# Interface edits in a minibinder against a bacterial DUF2004 domain-containing protein

Target, a bacterial DUF2004 domain-containing protein: MPSLNHPYFGELDTDALEEVDVLWESETDLNGQAVNTQLWAAAETEPDAAELDQFAERLQNLAELNSRARAALQAYLEKDNIYITCHREEMEGGDALPDTPAAFVAAMTLHSIALWHQDPYEEGSPLVLDYMIDPDNSDEILAVSVAADGEIQEISWES

Starting minibinder: MFRLEDRLQNFPNARLRRADNGIIEFEYYYRSKDKIYLFLVTLNPRLSRGDKPRFVHKPILIDDQ

Structure prediction before any mutation:
Amino acid sequence: MPSLNHPYFGELDTDALEEVDVLWESETDLNGQAVNTQLWAAAETEPDAAELDQFAERLQNLAELNSRARAALQAYLEKDNIYITCHREEMEGGDALPDTPAAFVAAMTLHSIALWHQDPYEEGSPLVLDYMIDPDNSDEILAVSVAADGEIQEISWES
Amino acid sequence: MFRLEDRLQNFPNARLRRADNGIIEFEYYYRSKDKIYLFLVTLNPRLSRGDKPRFVHKPILIDDQ
Repeated sequence: MPSLNHPYFGELDTDALEEVDVLWESETDLNGQAVNTQLWAAAETEPDAAELDQFAERLQNLAELNSRARAALQAYLEKDNIYITCHREEMEGGDALPDTPAAFVAAMTLHSIALWHQDPYEEGSPLVLDYMIDPDNSDEILAVSVAADGEIQEISWES
Repeated sequence: MFRLEDRLQNFPNARLRRADNGIIEFEYYYRSKDKIYLFLVTLNPRLSRGDKPRFVHKPILIDDQ
């Protein structure tokens, strides 16, 4: 029955999970903002302390990761701004949203973080940062995928 | 509320493009002023527990007047 008591995540027990499920959930501080954070893992898999150490380090230095993720979001929107124009055209009140990539990204909120422990779906990027422009009026997400070494991989529009 | 998934849920403009090897793709068109986009929609393999699948939307610019 695989379990681990981790310095950051506390007691983790994959025995109670069904298939792939949330093993741990908490809030991570980003300059005073509480960001919902979920650690996902496969059932009956022994936790890997080395990967969990890396996740903890990223969460404890979230401001640095957030800064790099926002730079990637800006580059993504500069290449094609359809995410901006869709919101400005279709969202109620969207014509008040910023119309440049830099201002738009500055207005976006890091809504949640997912940590995919041991890559159960073999996606290759264990960290995902979900950004949203206006969660009360749009459920459209720009998800920033991050490799284990902290390198930004890609931006995905999801809902 | 702005929700691109409403097009998929209502399927007025969505159609099956490919259902092969467990990969499901849908497509729909979106006009923004003088541009037309094709949105390819696939299922995110990292699903939330139990309730609601998460879809990936890939916009492809196909016409720019």

All structures and effects of edits are inferred from computational predictions rather than measured.

## Loop and strand contacts with the acidic surface

Variant 1 combines R3S, R46K and V56R and is expected to make little difference. Binder position 3 loses its salt bridge to target Asp139, and position 46 loses target Asp119, Trp116 and Ser125. A new salt bridge from binder Arg56 to target Glu158 may compensate. The starting design remains the parent sequence, to be replaced only by a variant that improves on it.

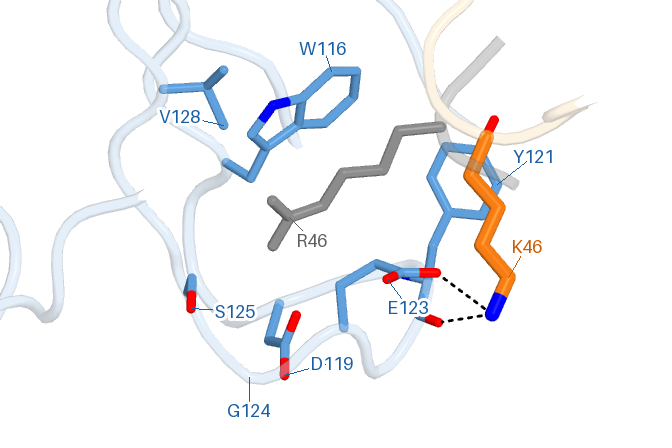
R46K near target Trp116, Asp119, Tyr121 and Glu123, with the old side chain gray, the new one orange and target residues blue. These views use one predicted model apiece and draw its polar contacts as dashes; the text follows the consensus of the predictions, so the two can differ.

With E5F and P59A, variant 2 is expected neither to help nor to hurt. Binder Phe5 removes a negative charge from the helix near target Asp139, while the strand residue Ala59 gives up most of proline's packing against target Ile82 and Trp157. These effects may cancel, or each may be small.

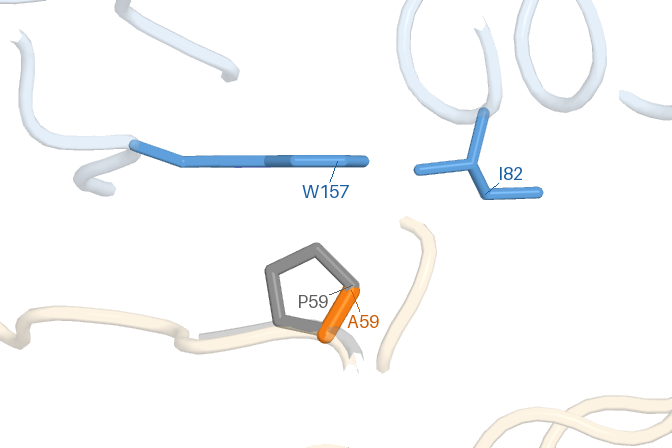
P59A beside target Ile82 and Trp157.

Variant 3, E5N with R54Q, is expected to hurt. The binder's loop residue Arg54 forms salt bridges with target Asp130 and Glu158, which neutral glutamine cannot replace. Other replacements of binder Glu5 are tolerated, making R54Q the likelier cause.

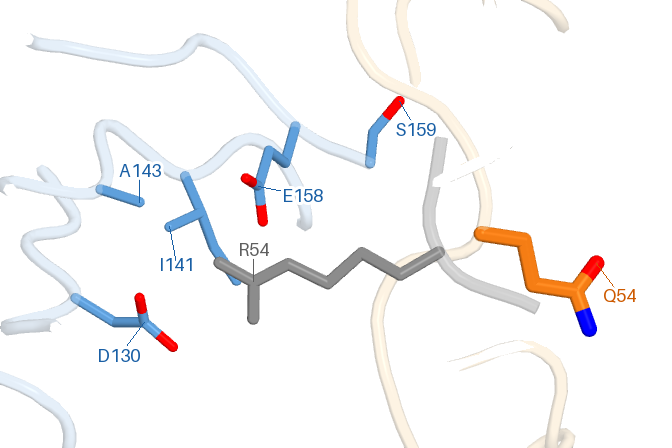
R54Q among target Asp130, Ile141, Glu158 and Ser159.

R3N, E5L and V56R leave predicted binding unchanged in variant 4. Binder Asn3 holds target Asp139 by a hydrogen bond instead of a salt bridge, and binder Leu5 only grazes target Ser159. Binder Arg56 pairs with target Glu123 and Glu158, but the added charge pairing brings no net benefit.

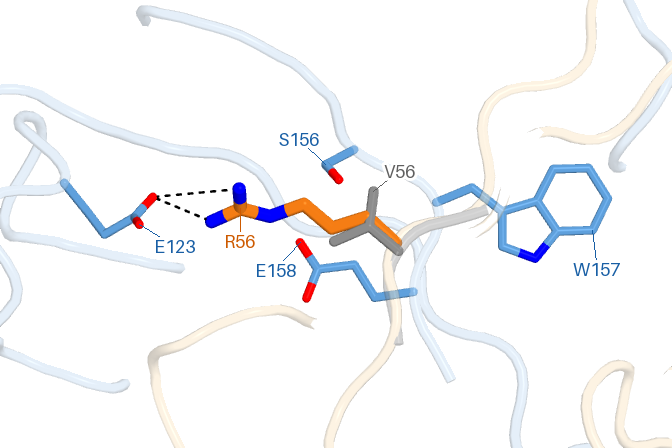
V56R near target Glu123, Ser156 and Glu158.

Variant 5 carries Y30S, R46K and F55I, and its expected effect is neutral. In a shifted pose, binder Ser30 keeps a hydrogen bond to target Glu89 but loses tyrosine's packing along that helix. Binder Lys46 pairs with target Glu123 instead of Asp119, and binder Ile55 preserves the backbone hydrogen bond to target Ser159.

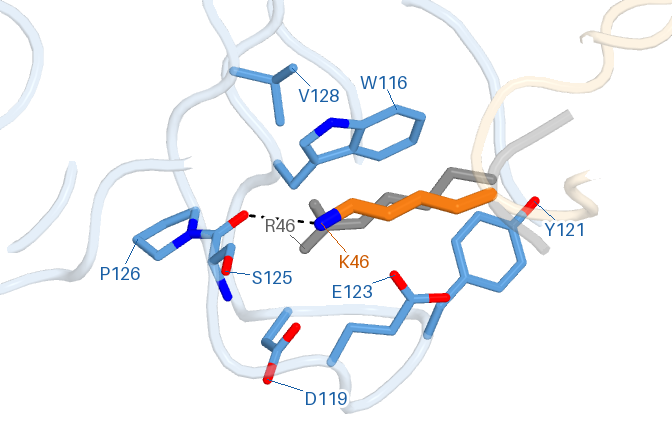
R46K with target Trp116, Asp119, Glu123 and Ser125.

No real change is expected from N44H and F55H in variant 6. Binder His44 takes over asparagine's hydrogen bond to target Glu158. Binder position 55 bonds to target Ser159 through its backbone, which probably explains its tolerance of different side chains.

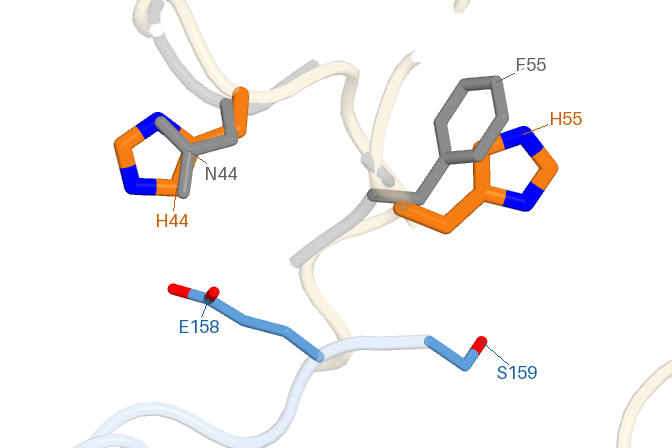
F55H and N44H beside target Glu158 and Ser159.

Variant 7 introduces S48T and R49H, also with a neutral predicted effect. The binder loop loses Arg49's salt bridge to target Asp21, and its new residues merely brush target Trp40. The original contacts here appear dispensable.

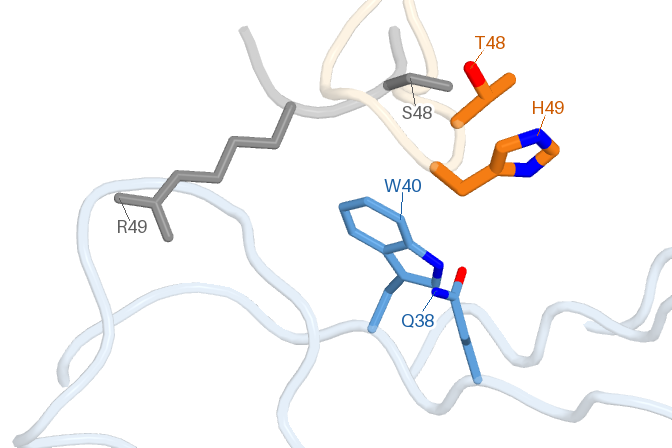
R49H and S48T near target Gln38 and Trp40, with the old binder overlaid on the new pose.

F39H and R54S, in variant 8, are expected to hurt badly. Binder His39 still rests against target Trp157, but the short, uncharged Ser54 loses the salt bridges to target Asp130 and Glu158. Binder Asn44 and Arg46 also shed contacts. Together with variant 3, this suggests that Arg54 anchors the region, although neither variant isolates it.

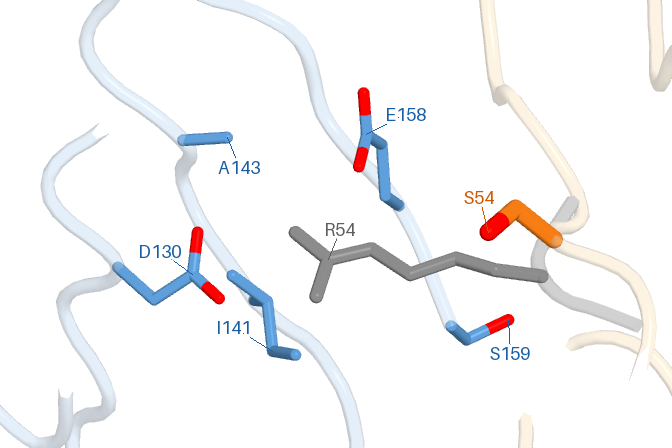
R54S among target Asp130, Ile141, Glu158 and Ser159.

## The Asp139 loop, the helix and the terminal strand of the target

Variant 9 makes the edits M1R, E5H and Y37F and is expected to match the parent sequence. Where methionine lay against target Asn137 and Ser138, binder Arg1 hydrogen-bonds to the loop's backbone and pairs with target Asp139. Binder His5 finds no stable partner, and binder Phe37 lacks the hydroxyl that bonded to target Asp80, a loss that may offset any gain.

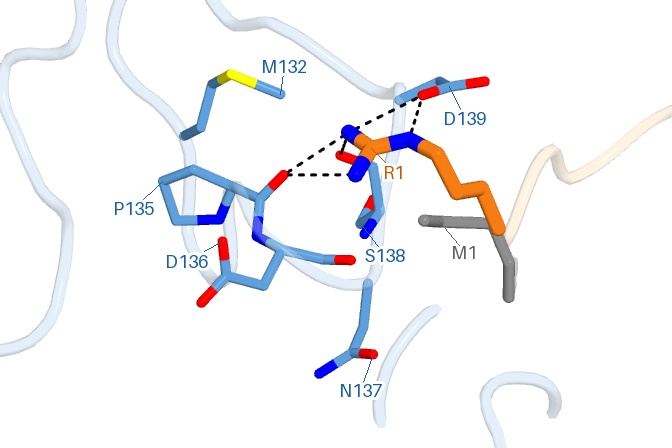
M1R along the target loop from Pro135 to Asp139.

Pairing F39T with H57M in variant 10 is expected to hurt. Binder Thr39 no longer reaches target Trp157. Binder Met57 keeps its backbone bond and packing there, but loses histidine's hydrogen bond to target Ser159 and contact with Glu158. Removing rings from beside the tryptophan plausibly loosens the fit, though the edits cannot be separated.

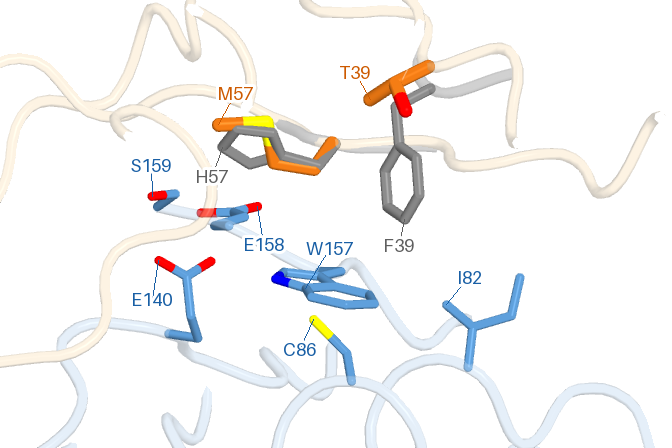
H57M and F39T around target Trp157, Glu158 and Ser159.

For variant 11, R46K with V56R, the prediction is essentially unchanged. Binder Lys46 retains arginine's contacts except the salt bridge to target Asp119, while binder Arg56 adds salt bridges to target Glu154 and Glu158. Lysine, also long and positive, seems an adequate substitute at position 46.

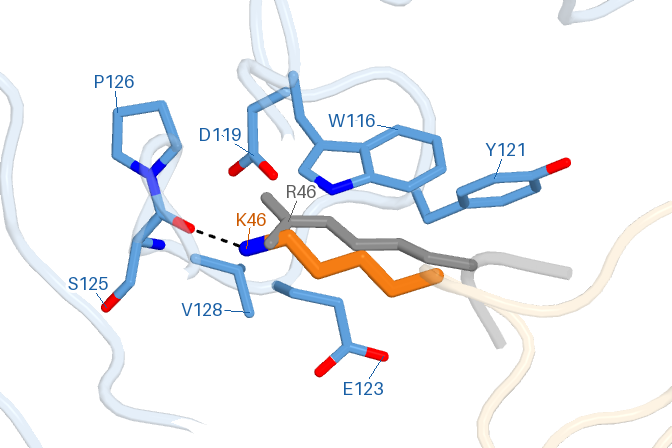
R46K beside target Trp116, Asp119, Tyr121 and Glu123.

Variant 12 joins M1R to Y30E and is expected to help. Binder Arg1 again bonds to the backbone of target Pro135, Asp136 and Ser138 and pairs with Asp139. Binder Glu30 gives up tyrosine's hydrogen bonds to target Glu89 and Glu90 and bonds to Thr85, despite lying near the like-charged Glu89. Binder Tyr28 and Arg31 now engage target Glu90. Since M1R also appears in a neutral variant, the gain cannot be assigned to it alone. Both edits enter the parent sequence.

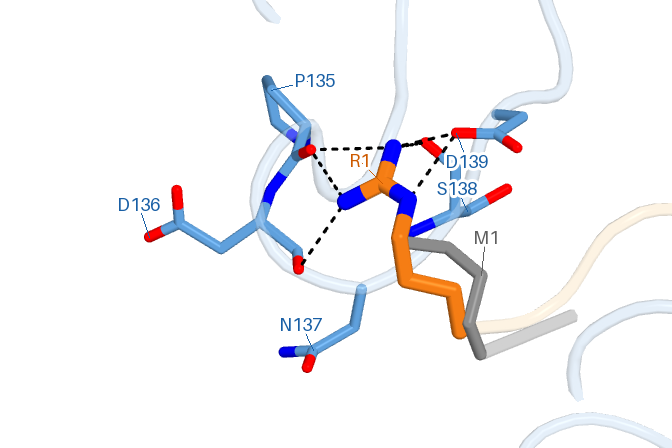
M1R with target Pro135, Asp136, Ser138 and Asp139.

In variant 13, F2E, L4I and Y28R are expected to hurt. The pose shifts and every edited position loses steady contact. Previously, binder Phe2 nestled among target His87, Glu90, Met91 and Glu140, binder Leu4 met target Trp157, and binder Tyr28 bonded to target Glu90. Replacing a hydrophobic ring with an acid among glutamates is a plausible cause, but the other edits may contribute.

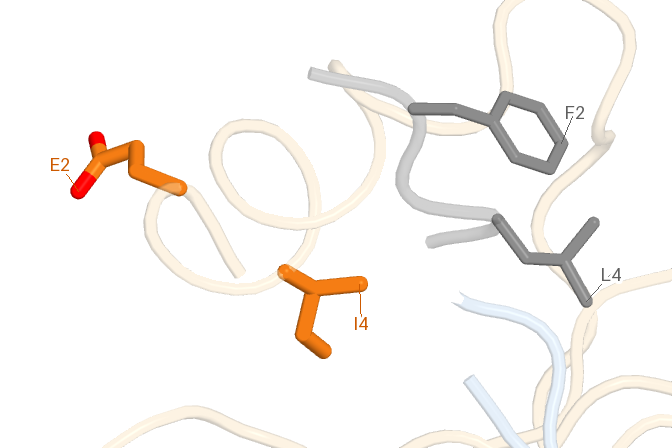
F2E and L4I, with the old binder overlaid on the new pose.

Variant 14, with R3N, F11S and H57F, is expected to help greatly. Binder Phe57 keeps the backbone bond to target Trp157 and lies across Trp157, Glu158 and Ser159, trading histidine's hydrogen bond to the serine for packing. Binder Asn3 adds a hydrogen bond to target Asp139, while binder position 11 has no steady contact before or after. A more hydrophobic ring beside the tryptophan may matter, but these modest contact changes do not explain so large a gain. All three edits join the parent sequence.

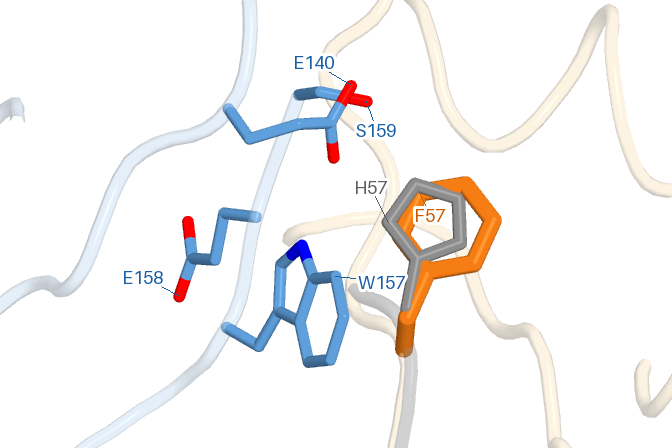
H57F beside target Glu140, Trp157, Glu158 and Ser159.

## The target patch around Trp116 and Tyr121

N3Y, R46W and F55Y make up variant 15, which is expected to hurt severely. Binder Trp46 touches only target Tyr121, losing arginine's contacts with Trp116, Asp119, Glu123 and Ser125. A bulky neutral ring probably suits this acidic patch poorly. Binder Tyr3 also loses the hydrogen bond to target Asp139, whereas binder Tyr55 keeps its backbone bond.

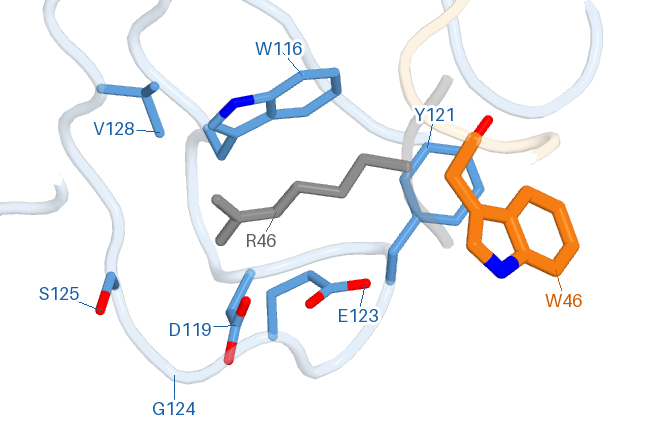
R46W near target Trp116, Asp119, Tyr121 and Glu123.

Variant 16 combines R1M with R46P and is expected to hurt. Binder Met1 lies along the target's Asp139 loop without arginine's hydrogen bonds or salt bridge. Binder Pro46, short and unable to donate a hydrogen bond, scarcely reaches target Tyr121. Either loss could account for the decline.

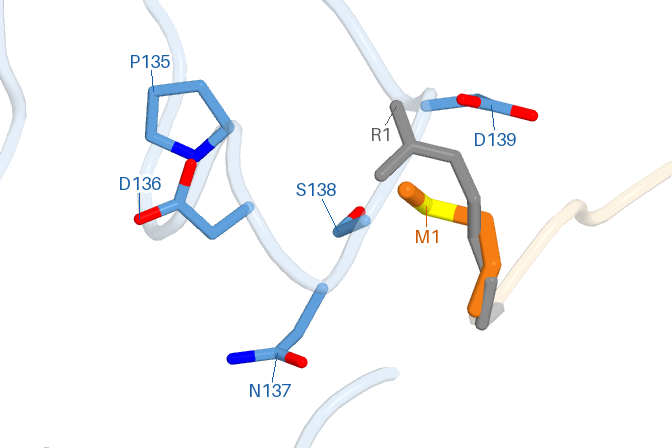
R1M along target Pro135 to Asp139.

The edits Y37S, R46Q and F57V in variant 17 are expected to hurt greatly. As the pose shifts, binder Ser37 loses target Asp80 and Ile82, and binder Gln46 has no stable partner. Binder Val57 retains target Trp157 but no longer covers Glu158 or Ser159. With losses at several sites, no single edit can be blamed.

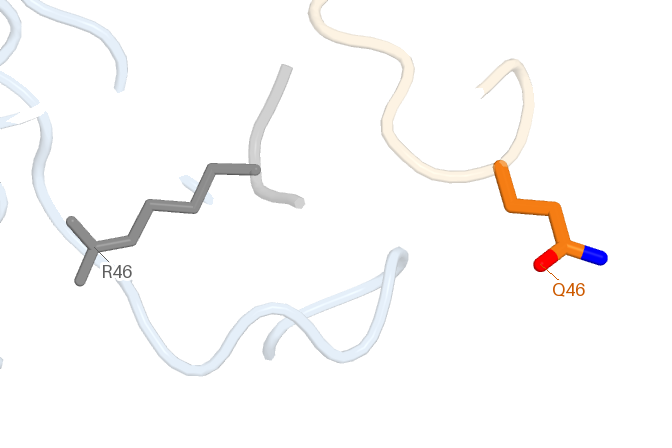
R46Q, with the old binder overlaid on the new pose.

## The whole interface

Variant 14 is the best design overall, carrying M1R, R3N, F11S, Y30E and H57F. Its interface is confidently modelled, and it is predicted to bind far better than the starting design.

Final sequence: RFNLEDRLQNSPNARLRRADNGIIEFEYYERSKDKIYLFLVTLNPRLSRGDKPRFVFKPILIDDQ

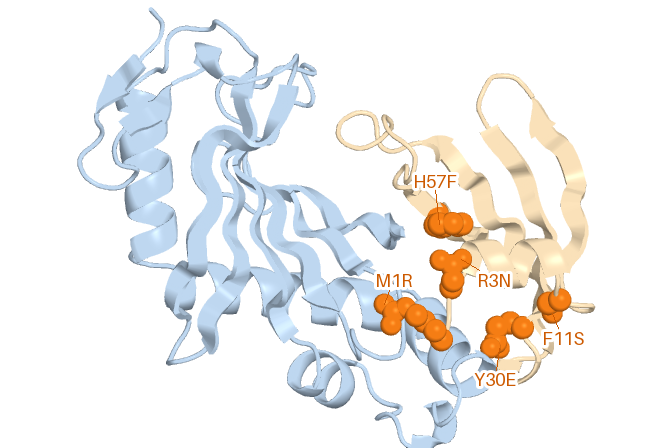
The final complex, with the target pale blue, the binder pale orange and side chains that differ from the start as orange spheres.

The predictions favor long, positive side chains at particular acidic sites: binder Arg54 against target Asp130 and Glu158, and arginine or lysine at binder position 46 beside target Tyr121 and Glu123. Positive charge is not useful everywhere, since adding it at binder position 56 or removing it at 49 shows no net effect.

They also favor aromatic binder residues at positions 39 and 57 around target Trp157, with the backbone of binder positions 55 and 57 paired to the target's terminal strand. At its N-terminus, the best design places Arg1 and Asn3 against target Asp139 and keeps the hydrophobic Phe2 and Leu4. Binder Tyr28, Glu30 and Tyr37 engage the target from Asp80 to Glu90.

The changes to avoid, all inferred from combined edits, are neutral residues at binder positions 46 and 54, non-aromatic residues at 39 and 57, and an acid at position 2.